# Supplementary Note: Substitutions in a nanobody against a DUF5615 domain-containing protein

The site addressed here poses a mixed chemical problem. Its helices present leucines and alanines, which favor greasy, well-shaped partners, but lysines and a histidine sit among them, and the surrounding loops add valines, prolines and polar groups. A binder has to cover the hydrophobic surface without stranding the charges beside it. The target is a DUF5615 domain-containing protein from Chloroflexota, and the binder is a nanobody (VHH). Structures and binding outcomes alike are computed, not measured, so every effect on binding described below is a prediction.

Target sequence: MSLRLYLDDCAFSHVLRRLLREAGHDVETPADVVPPLTGKTDLAHWLHAKAVGRVILTRNPKDFEALHTQDPVHSGVLAIDLDNDPTRDMHHRDVVRAIANLEATGVTIAGGFWSLNSYRW

Starting nanobody sequence: EVQLVESGGGVVQPGGSLRLSCAASGSISRIIGTAWYRQAPGKQRELVALIESKGNASSADSVKGRFTISRVNAKDTVYLQMNSLRPEDTALYYCYMVVRRSGLWADYWGQGTLVTVSS

The predicted pose of the binder on its target:
């Protein structure tokens, strides 16, 4: 399946973007937006992703979970958290697989805050 | 219920200026953020400028130095000052606003205001 994704600054990687696009996702990054949103606040990313109907992919789960609590109407948030054990941190291919696993569950992604770490199988 | 009232569009010559306004009508506690988007015929809607509740503003590189977004908190109004207008700025301009109501946020789109830049 495919998602319309917006990567925040913390999630952005040329490799991750390439792998997500190879998996069939429509990926927008802060640098792709006109004006560029690179280095802007989480709120700026939130406003833009909502306006254009994109699912946010972030490595900053605490800040985006707080936004989700204030504003539960959005296209979805996919969060990557660091593990207490660094050898278990999600690599780019793990992120792509976790998204595919989440999609395979059949859940409605919109309106949800989803920890991709829970979909590592 | 909240409506966004956009105004200030029109027809101007190249090099001219317009000031667009976007006002939230209805009961809101505050504006969280506002963005202006534009859509020219046959093109996708694109971000023009964005302003956050603390006044942080961003504008597109294509309009950098020509467009300024600002907010007047007491009137729940956001403005887009458009200077040195070019024919490629011709588009429908839409206000997008996220507001706080009753402890939660809600988002709204304006109906669009047409800006035509023609010689």
């Amino acid at each position: 399946m495919s998602l319309r994704l917006y990567l925040d600054d913390c999630a952005f990687s040329h490799v991750l973007r390439r792998l997500l696009r190879e998996a069939g996702h429509d990926v927008e990054t802060p640098a792709d937006v006109v004006p560029p949103l690179t280095g802007k606040t989480d709120l700026a990313h939130w406003l833009h992703a909502k306006a254009v109907g994109r699912v946010i992919l972030t490595r900053n789960p605490k800040d985006f979970e707080a936004l989700h609590t204030q504003d539960p109407v959005h296209s979805g948030v996919l969060a990557i958290d660091l593990d207490n054990d660094p050898t278990r941190d999600m690599h780019h291919r793990d992120v792509v697989r976790a998204i595919a696993n989440l999609e395979a569950t059949g859940v409605t992604i919109a309106g949800g805050f989803w920890s991709l770490n829970s979909y590592r199988w | 219920e909240v409506q966004l009232v956009e105004s200030g569009g029109g027809v101007v010559q190249p090099g001219g200026s317009l000031r667009l306004s976007c006002a939230a009508s209805g009961s809101i506690s505050r504006i969280i953020g506002t963005a202006w988007y534009r859509q020219a015929p046959g093109k996708q809607r694109e971000l023009v400028a964005l302003i956050e509740s603390k006044g942080n503003a961003s504008s597109a590189d294509s309009v950098k130095g020509r467009f300024t977004i600002s907010r007047v908190n007491a009137k729940d109004t956001v403005y887009l000052q458009m200077n040195s207008l070019r024919p490629e700025d011709t588009a429908l301009y839409y206000c997008y606003m996220v507001v706080r109501r009753s402890g939660l946020w809600a988002d709204y789109w304006g109906q669009g205001t047409l800006v035509t830049v023609s010689s």

Numbering runs sequentially along each chain as shown and follows no antibody scheme. In the starting model, the binder's CDR3 does much of the work. Its W105 lies over target L43, L67, Q70 and D71 and shares a backbone-to-backbone hydrogen bond with Q70, while its D107 forms a salt bridge with target K50. From CDR1, I32 rests on target L43. From CDR2, L50 covers target A44 and L47, and E52 hydrogen-bonds to target T41. Framework residues Y37, L47, A60 and W109 also contribute. Each mutant below is compared with the incumbent, the best design so far.

## 1. S53L

S53 lies in CDR2, where its small polar side chain makes only marginal contact with target L43. The substitution offers a larger, hydrophobic side chain near that leucine. Following S53L, this binder is predicted to bind the target more weakly, and the incumbent stays. The mutant's placement on the target is not modelled reliably, so no new contact can be read. Greasy bulk near a leucine is evidently not enough; the added size may fit poorly here.

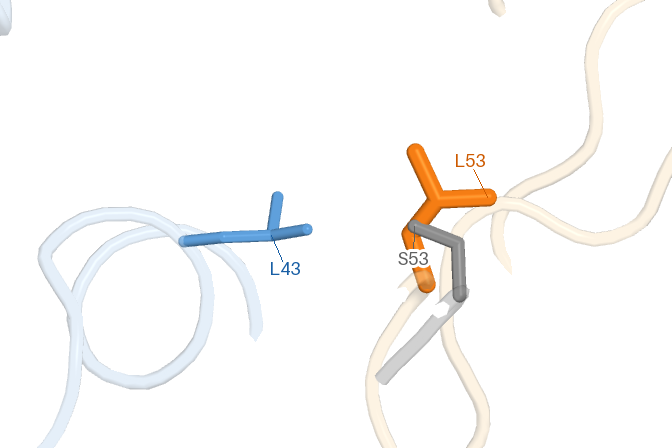
Close-up of S53L in the binder, with the old side chain in gray, the new one in orange and target L43 in blue. The close-ups each come from a single predicted structure, whose polar contacts are dashed; the text goes by what most predictions agree on, which may be fewer bonds.

## 2. S58Q

S58, also in CDR2, sits at the edge of target K40 and touches it only lightly. Glutamine is longer but still uncharged and polar. S58Q is likely, relative to the running best, detrimental to binding the target, and it is not carried forward. The model gives no dependable position for Q58. One plausible reading is that the longer side chain is harder to accommodate than serine.

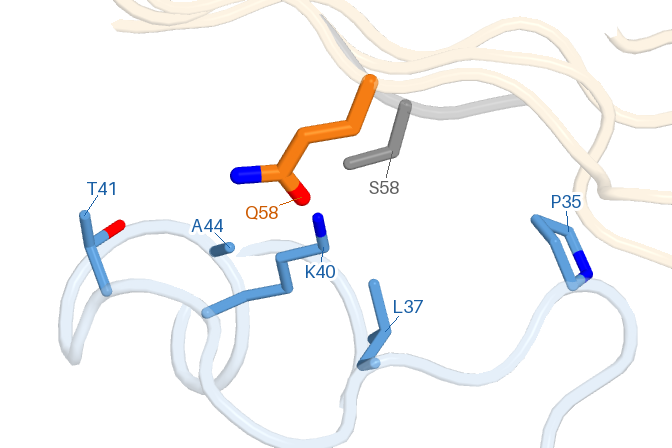
Close-up of S58Q in the binder, with target P35, L37, K40, T41 and A44.

## 3. G33E + L50M

This mutant changes two loops. G33 in CDR1 has a slight contact with target L47, and L50 in CDR2 covers target A44 and L47. Glutamate brings size and negative charge to position 33; methionine keeps position 50 hydrophobic but makes it more flexible. Relative to the running best, G33E + L50M is predicted to make the binder a much poorer binder of the target, so the incumbent is unchanged. The binding mode is no longer well defined in the model. A charged group facing a leucine is a likely liability, but the pair does not show how much each substitution contributes.

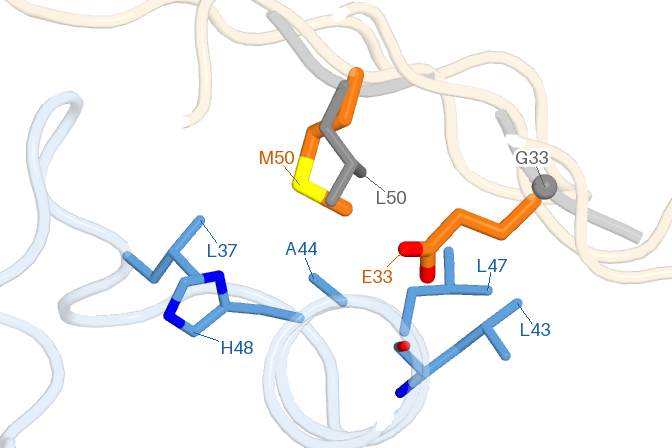
Close-up of G33E + L50M laid onto the incumbent's pose, with target L37, L43, A44, L47 and H48.

## 4. G33Y + S58K

G33 again gives up its glycine, this time for a large aromatic residue, while S58 beside target K40 becomes lysine. Applied to the running best, G33Y + S58K is predicted to disfavor binding strongly, and neither substitution is kept. The modelled complex does not settle on a trustworthy arrangement. Bulk at position 33 and a second positive charge near K40 are both plausible problems, and this mutant cannot separate them.

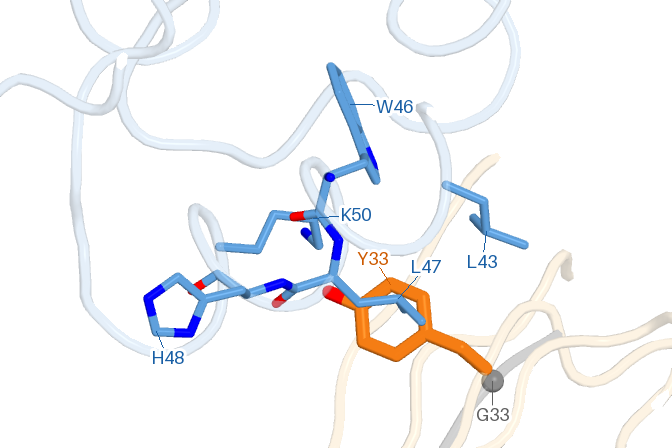
Close-up of G33Y laid onto the incumbent's pose, with target L43, W46, L47, H48 and K50.

## 5. G103T

G103 is in CDR3, close to W105 in sequence, and has no steady contact with the target. Threonine adds a small side chain that is part polar, part hydrophobic. G103T is likely an improvement, and it becomes part of the incumbent. T103 itself only grazes target Q70, but its neighbor L104 now rests on Q70, and framework Y37 adds contact with target V52. Since threonine is less flexible than glycine, it may steady the loop; the direct contact alone looks too slight to explain the gain.

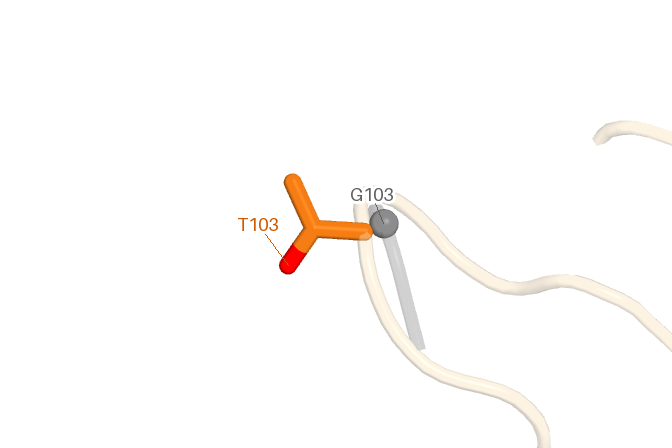
Close-up of G103T in the binder, with no target residue near enough to be drawn.

## 6. W105R

W105 is the broad aromatic residue of CDR3 that covers target L43, L67, Q70 and D71, with its backbone bonded to that of Q70. Arginine replaces the flat hydrophobic ring system with a long, positively charged chain. Following W105R, this binder is predicted to bind the target far more weakly, and the incumbent keeps its tryptophan. No reliable pose remains from which to read contacts for R105. Arginine could in principle meet target D71, but it probably cannot replace the hydrophobic cover over the leucines.

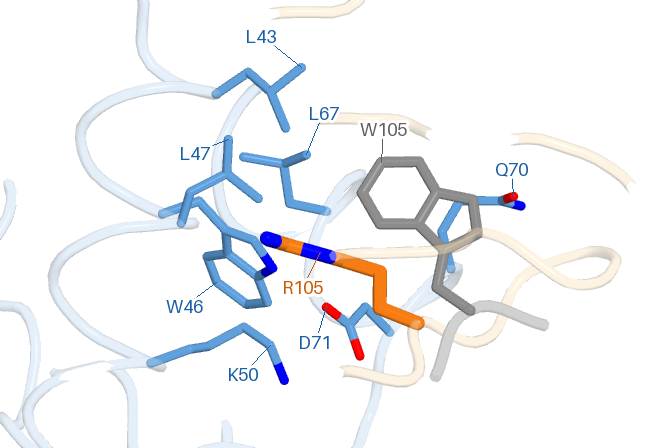
Close-up of W105R laid onto the incumbent's pose, with target L43, W46, L47, K50, L67, Q70 and D71.

## 7. I32F + D107Q

I32 in CDR1 rests on target L43, and D107 in CDR3 pairs with target K50 in a salt bridge. Phenylalanine stays hydrophobic but is larger, whereas glutamine is polar without the negative charge. I32F + D107Q is likely, relative to the running best, highly detrimental to binding the target, so both original residues remain. The model cannot place this mutant with confidence. Loss of the charge pairing with K50 is a reasonable suspect, though the change at I32 may also contribute.

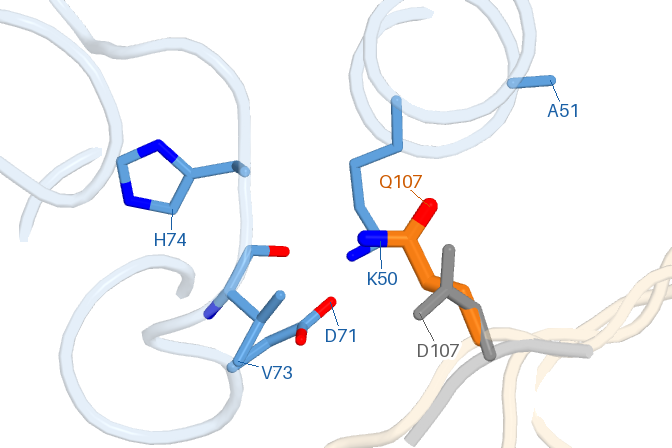
Close-up of D107Q laid onto the incumbent's pose, with target K50, A51, D71, V73 and H74.

## 8. V98Y + D107Y

Both substitutions fall in CDR3. V98 is a compact hydrophobic residue against target L47, and D107 is the acid paired with target K50; each becomes a tyrosine. Relative to the running best, V98Y + D107Y is predicted to make the binder a much poorer binder of the target, and it is set aside. Its pose is too uncertain to yield contacts. Tyrosine at 107 carries no acid for K50, while tyrosine at 98 is much bulkier than valine, so either change could hurt.

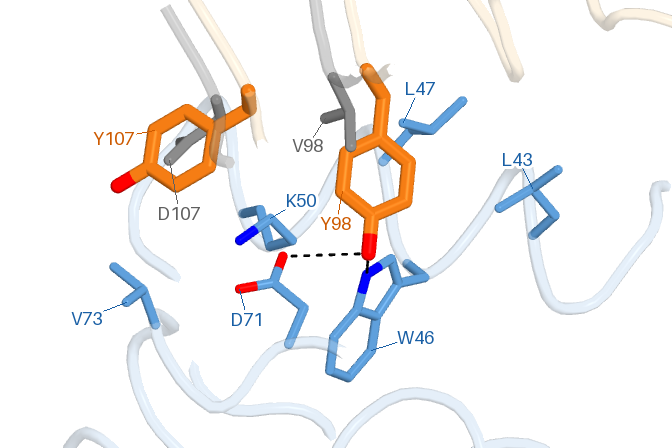
Close-up of V98Y + D107Y in the binder, with target L43, W46, L47, K50, D71 and V73.

## 9. E52D + L104V

E52 in CDR2 hydrogen-bonds to target T41 and also lies against L43. L104 in CDR3 covers target Q70 and P72. Both replacements are conservative: each keeps its chemical character but is shorter. Applied to the running best, E52D + L104V is predicted to disfavor binding strongly, and the incumbent stands. The binder now sits differently on the target: D52 forms a salt bridge with K50, while V104 lies against V34 and P35 and makes a backbone-to-backbone hydrogen bond with V34. New contacts therefore do not guarantee a better complex, and the separate effects of the two substitutions remain unknown.

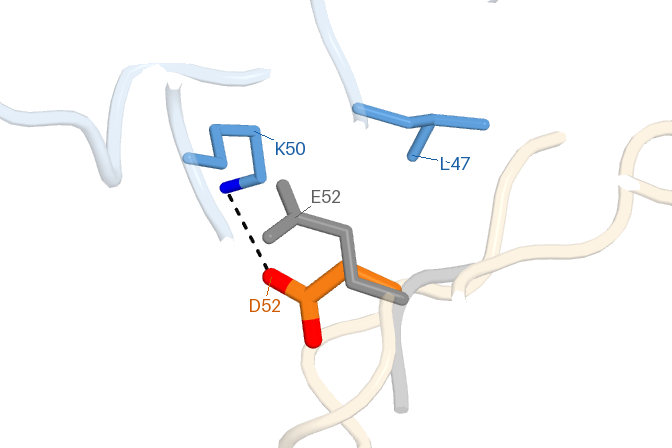
Close-up of E52D, with the earlier binder laid onto the new pose and target L47 and K50 shown.

## 10. N56K + V98I

N56 in CDR2 has a marginal contact with target T41, and V98 in CDR3 rests on target L47. Lysine adds length and positive charge at 56; isoleucine enlarges the hydrophobic side chain at 98. N56K + V98I is likely an improvement, and both substitutions enter the incumbent. I98 still covers L47 and now reaches K50 as well, and the neighboring Y96 gains contact with L47. K56 has no steady contact. The fuller hydrophobic cover from isoleucine is the more visible explanation, but the pair does not prove that it earns the gain alone.

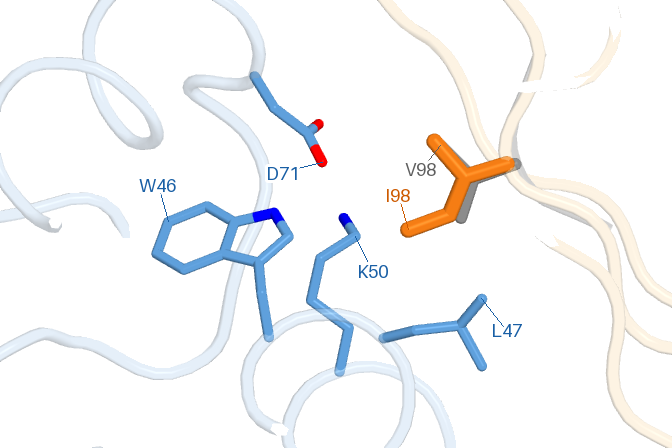
Close-up of V98I in the binder, with target W46, L47, K50 and D71.

## 11. E52K

In the current incumbent, E52 still hydrogen-bonds to target T41 and lies against it. Lysine is similar in reach but reverses the charge. Following E52K, this binder is predicted to bind the target far more weakly, and glutamate is retained. K52 keeps only a fringe contact with T41, and the hydrogen bond is gone. Here the substitution stands alone, so the loss belongs to it; a positive charge near target K40 is a plausible added cost.

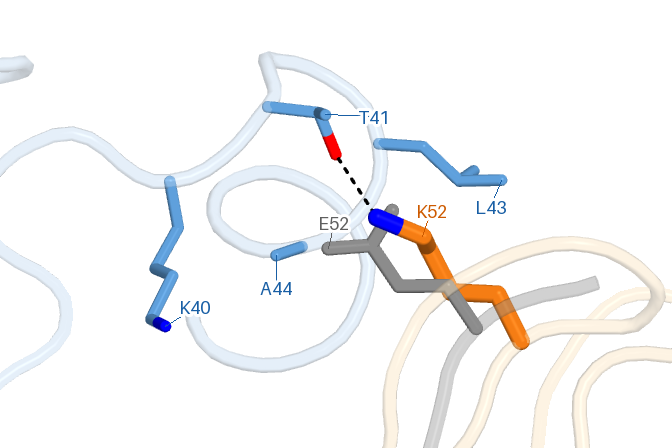
Close-up of E52K in the binder, with target K40, T41, L43 and A44.

## 12. S59G

S59, at the end of CDR2, lightly touches target P35. Glycine removes its side chain altogether. S59G is likely, relative to the running best, beneficial for binding the target, and it joins the incumbent. G59 makes no steady contact, so the contacts do not explain the gain. An indirect effect on the loop is possible, but the model does not establish one.

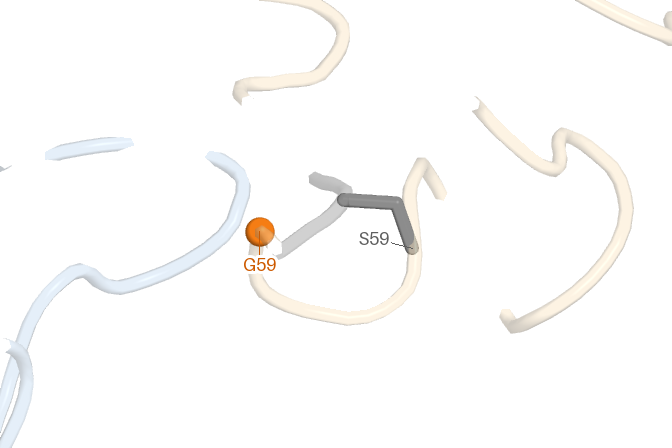
Close-up of S59G, with the earlier binder laid onto the new pose and no target residue near enough to be drawn.

## 13. I32Y + L50I

I32 rests on target L43, and L50 covers target A44 and L47. Tyrosine brings a larger aromatic ring with a polar hydroxyl to position 32, while isoleucine keeps position 50 hydrophobic but changes its shape. Relative to the running best, I32Y + L50I is predicted to make the binder a much poorer binder of the target, so neither change is kept. The model offers no secure placement. A poorer fit against the leucines is likely, with the responsibility of each substitution unresolved.

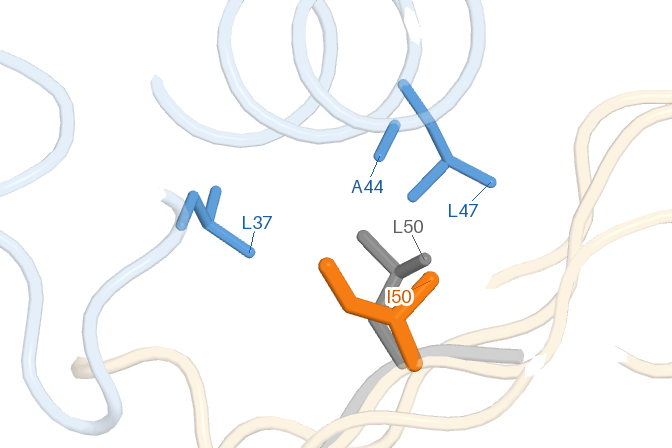
Close-up of L50I laid onto the incumbent's pose, with target L37, A44 and L47.

## 14. A35R + D107G

A35 in CDR1 is small and only skims target L47; D107 holds the salt bridge with target K50. Arginine adds a long, charged side chain at 35, and glycine removes the acid at 107. Applied to the running best, A35R + D107G is predicted to disfavor binding strongly, and the incumbent is unchanged. Contacts cannot be read from so uncertain a pose. Both a positive charge near a leucine and an unpaired K50 are unfavorable in principle, and either may be responsible.

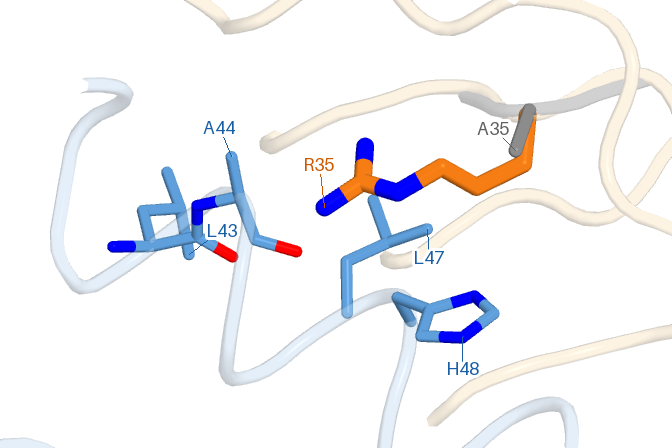
Close-up of A35R laid onto the incumbent's pose, with target L43, A44, L47 and H48.

## 15. S58D

Position 58, at the edge of target K40, now exchanges serine for a short acidic residue. S58D is likely a wash, and the incumbent keeps its serine. D58 shows no steady contact with the target. Opposite charge might be expected to suit K40, but no lasting pairing appears in the model, which fits the absence of a gain.

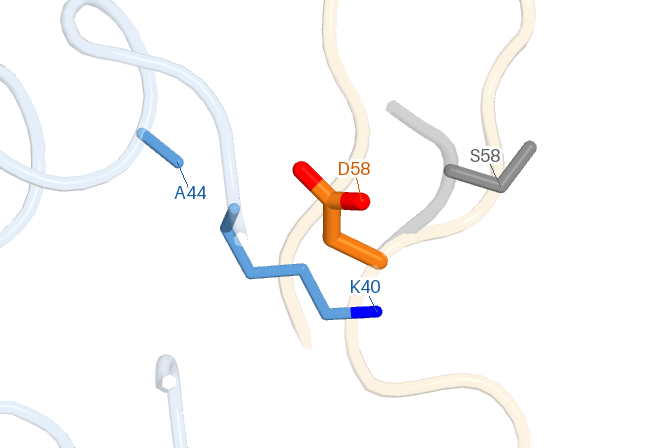
Close-up of S58D in the binder, with target K40 and A44.

## 16. G33I

G33, with its slight contact to target L47, is replaced here by isoleucine alone, an uncharged and hydrophobic residue. Following G33I, this binder is predicted to bind the target far more weakly, and the glycine stays. The mutant has no dependable pose. Because isoleucine should suit a leucine chemically, its size is the likelier problem, a reading that also fits the earlier mutants carrying glutamate or tyrosine here.

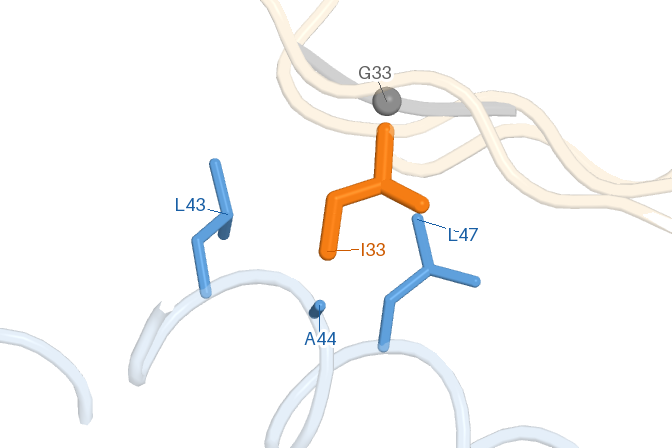
Close-up of G33I laid onto the incumbent's pose, with target L43, A44 and L47.

## 17. E52P

E52 hydrogen-bonds to target T41 and lies against T41 and L43. Proline is uncharged, rigid and shorter. E52P is likely, relative to the running best, highly detrimental to binding the target, and the glutamate remains. The predicted complex loses its well-defined placement. Proline's side chain cannot form the hydrogen bond, and its rigidity may also disturb the loop.

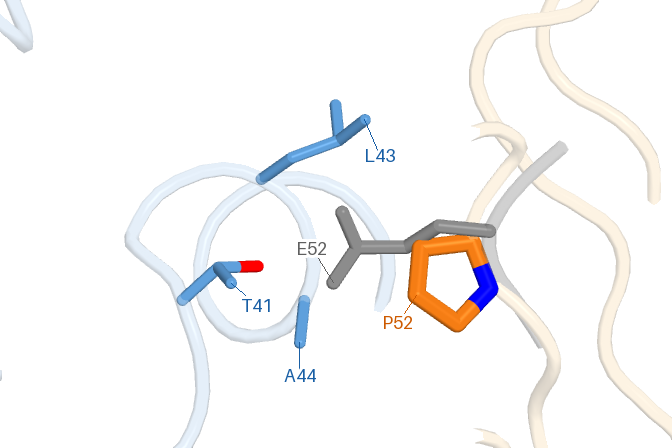
Close-up of E52P laid onto the incumbent's pose, with target T41, L43 and A44.

## 18. A57L

A57 in CDR2 has no steady contact with the target. Leucine extends a larger hydrophobic side chain from the same position. Relative to the running best, A57L is predicted to make the binder an equivalent binder of the target, so the alanine stays. L57 does no more than brush K40, whose charge gives a greasy side chain little to gain.

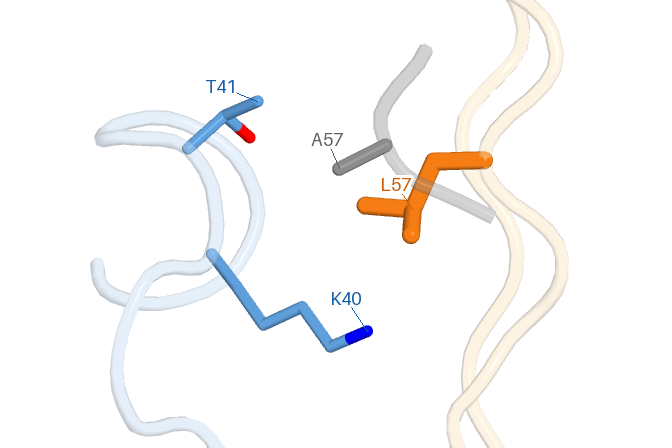
Close-up of A57L in the binder, with target K40 and T41.

## The final design

The best design carries N56K, S59G, V98I and G103T. It is predicted to bind far better than the starting nanobody, and its modelled interface is confident. W105 now has a further hydrogen bond to target Q70, and L104 covers Q70 and P72.

Final nanobody sequence: EVQLVESGGGVVQPGGSLRLSCAASGSISRIIGTAWYRQAPGKQRELVALIESKGKASGADSVKGRFTISRVNAKDTVYLQMNSLRPEDTALYYCYMIVRRSTLWADYWGQGTLVTVSS

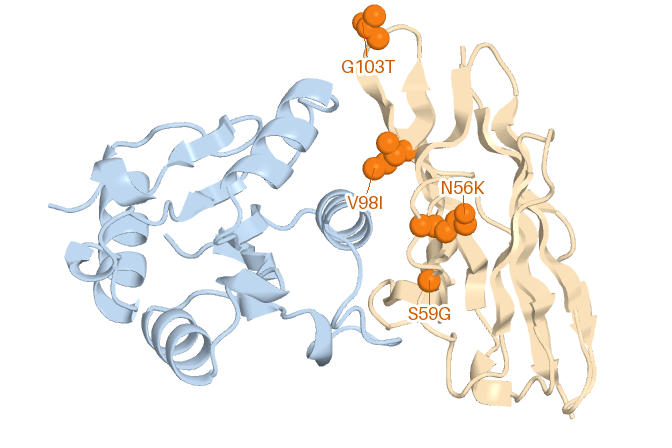
The whole final complex, with the target in pale blue, the binder in pale orange and the side chains that differ from the start as orange spheres.

## What this target wants from a binder

The predictions favor a hydrophobic center flanked by a few well-placed polar contacts. At binder position 105, they favor a broad aromatic residue over target L43 and L67; arginine alone is very costly there. Position 98 suits a compact, branched hydrophobic residue against target L47, with isoleucine looking better than valine, although that gain arrives together with N56K. I32 and L50 appear well matched to target L43, A44 and L47, but their replacements are tested only in pairs, so their individual importance stays open.

Among the polar positions, E52 is the clearest case. Lysine and proline each fail badly alone, and the shorter aspartate fails alongside L104V, so both the acid and its reach toward target T41 seem to matter. An acid at 107 is favored opposite target K50: every mutant lacking it is predicted to be far worse, though always with a second substitution present.

Position 33 is best left as glycine, since isoleucine alone is very damaging and both larger polar replacements occur in failing pairs. At the CDR2 edge, position 58 tolerates serine or aspartate, whereas the longer glutamine is unfavorable. Bulk is also unfavorable at 53 and brings nothing at 57. Small changes away from the main contacts, such as G103T and S59G, can still help, even where the contacts give only a partial reason or none. Framework residues Y37, L47, A60 and W109, along with Y96 in CDR3, contribute contacts throughout but are never varied here, so their requirements remain untested.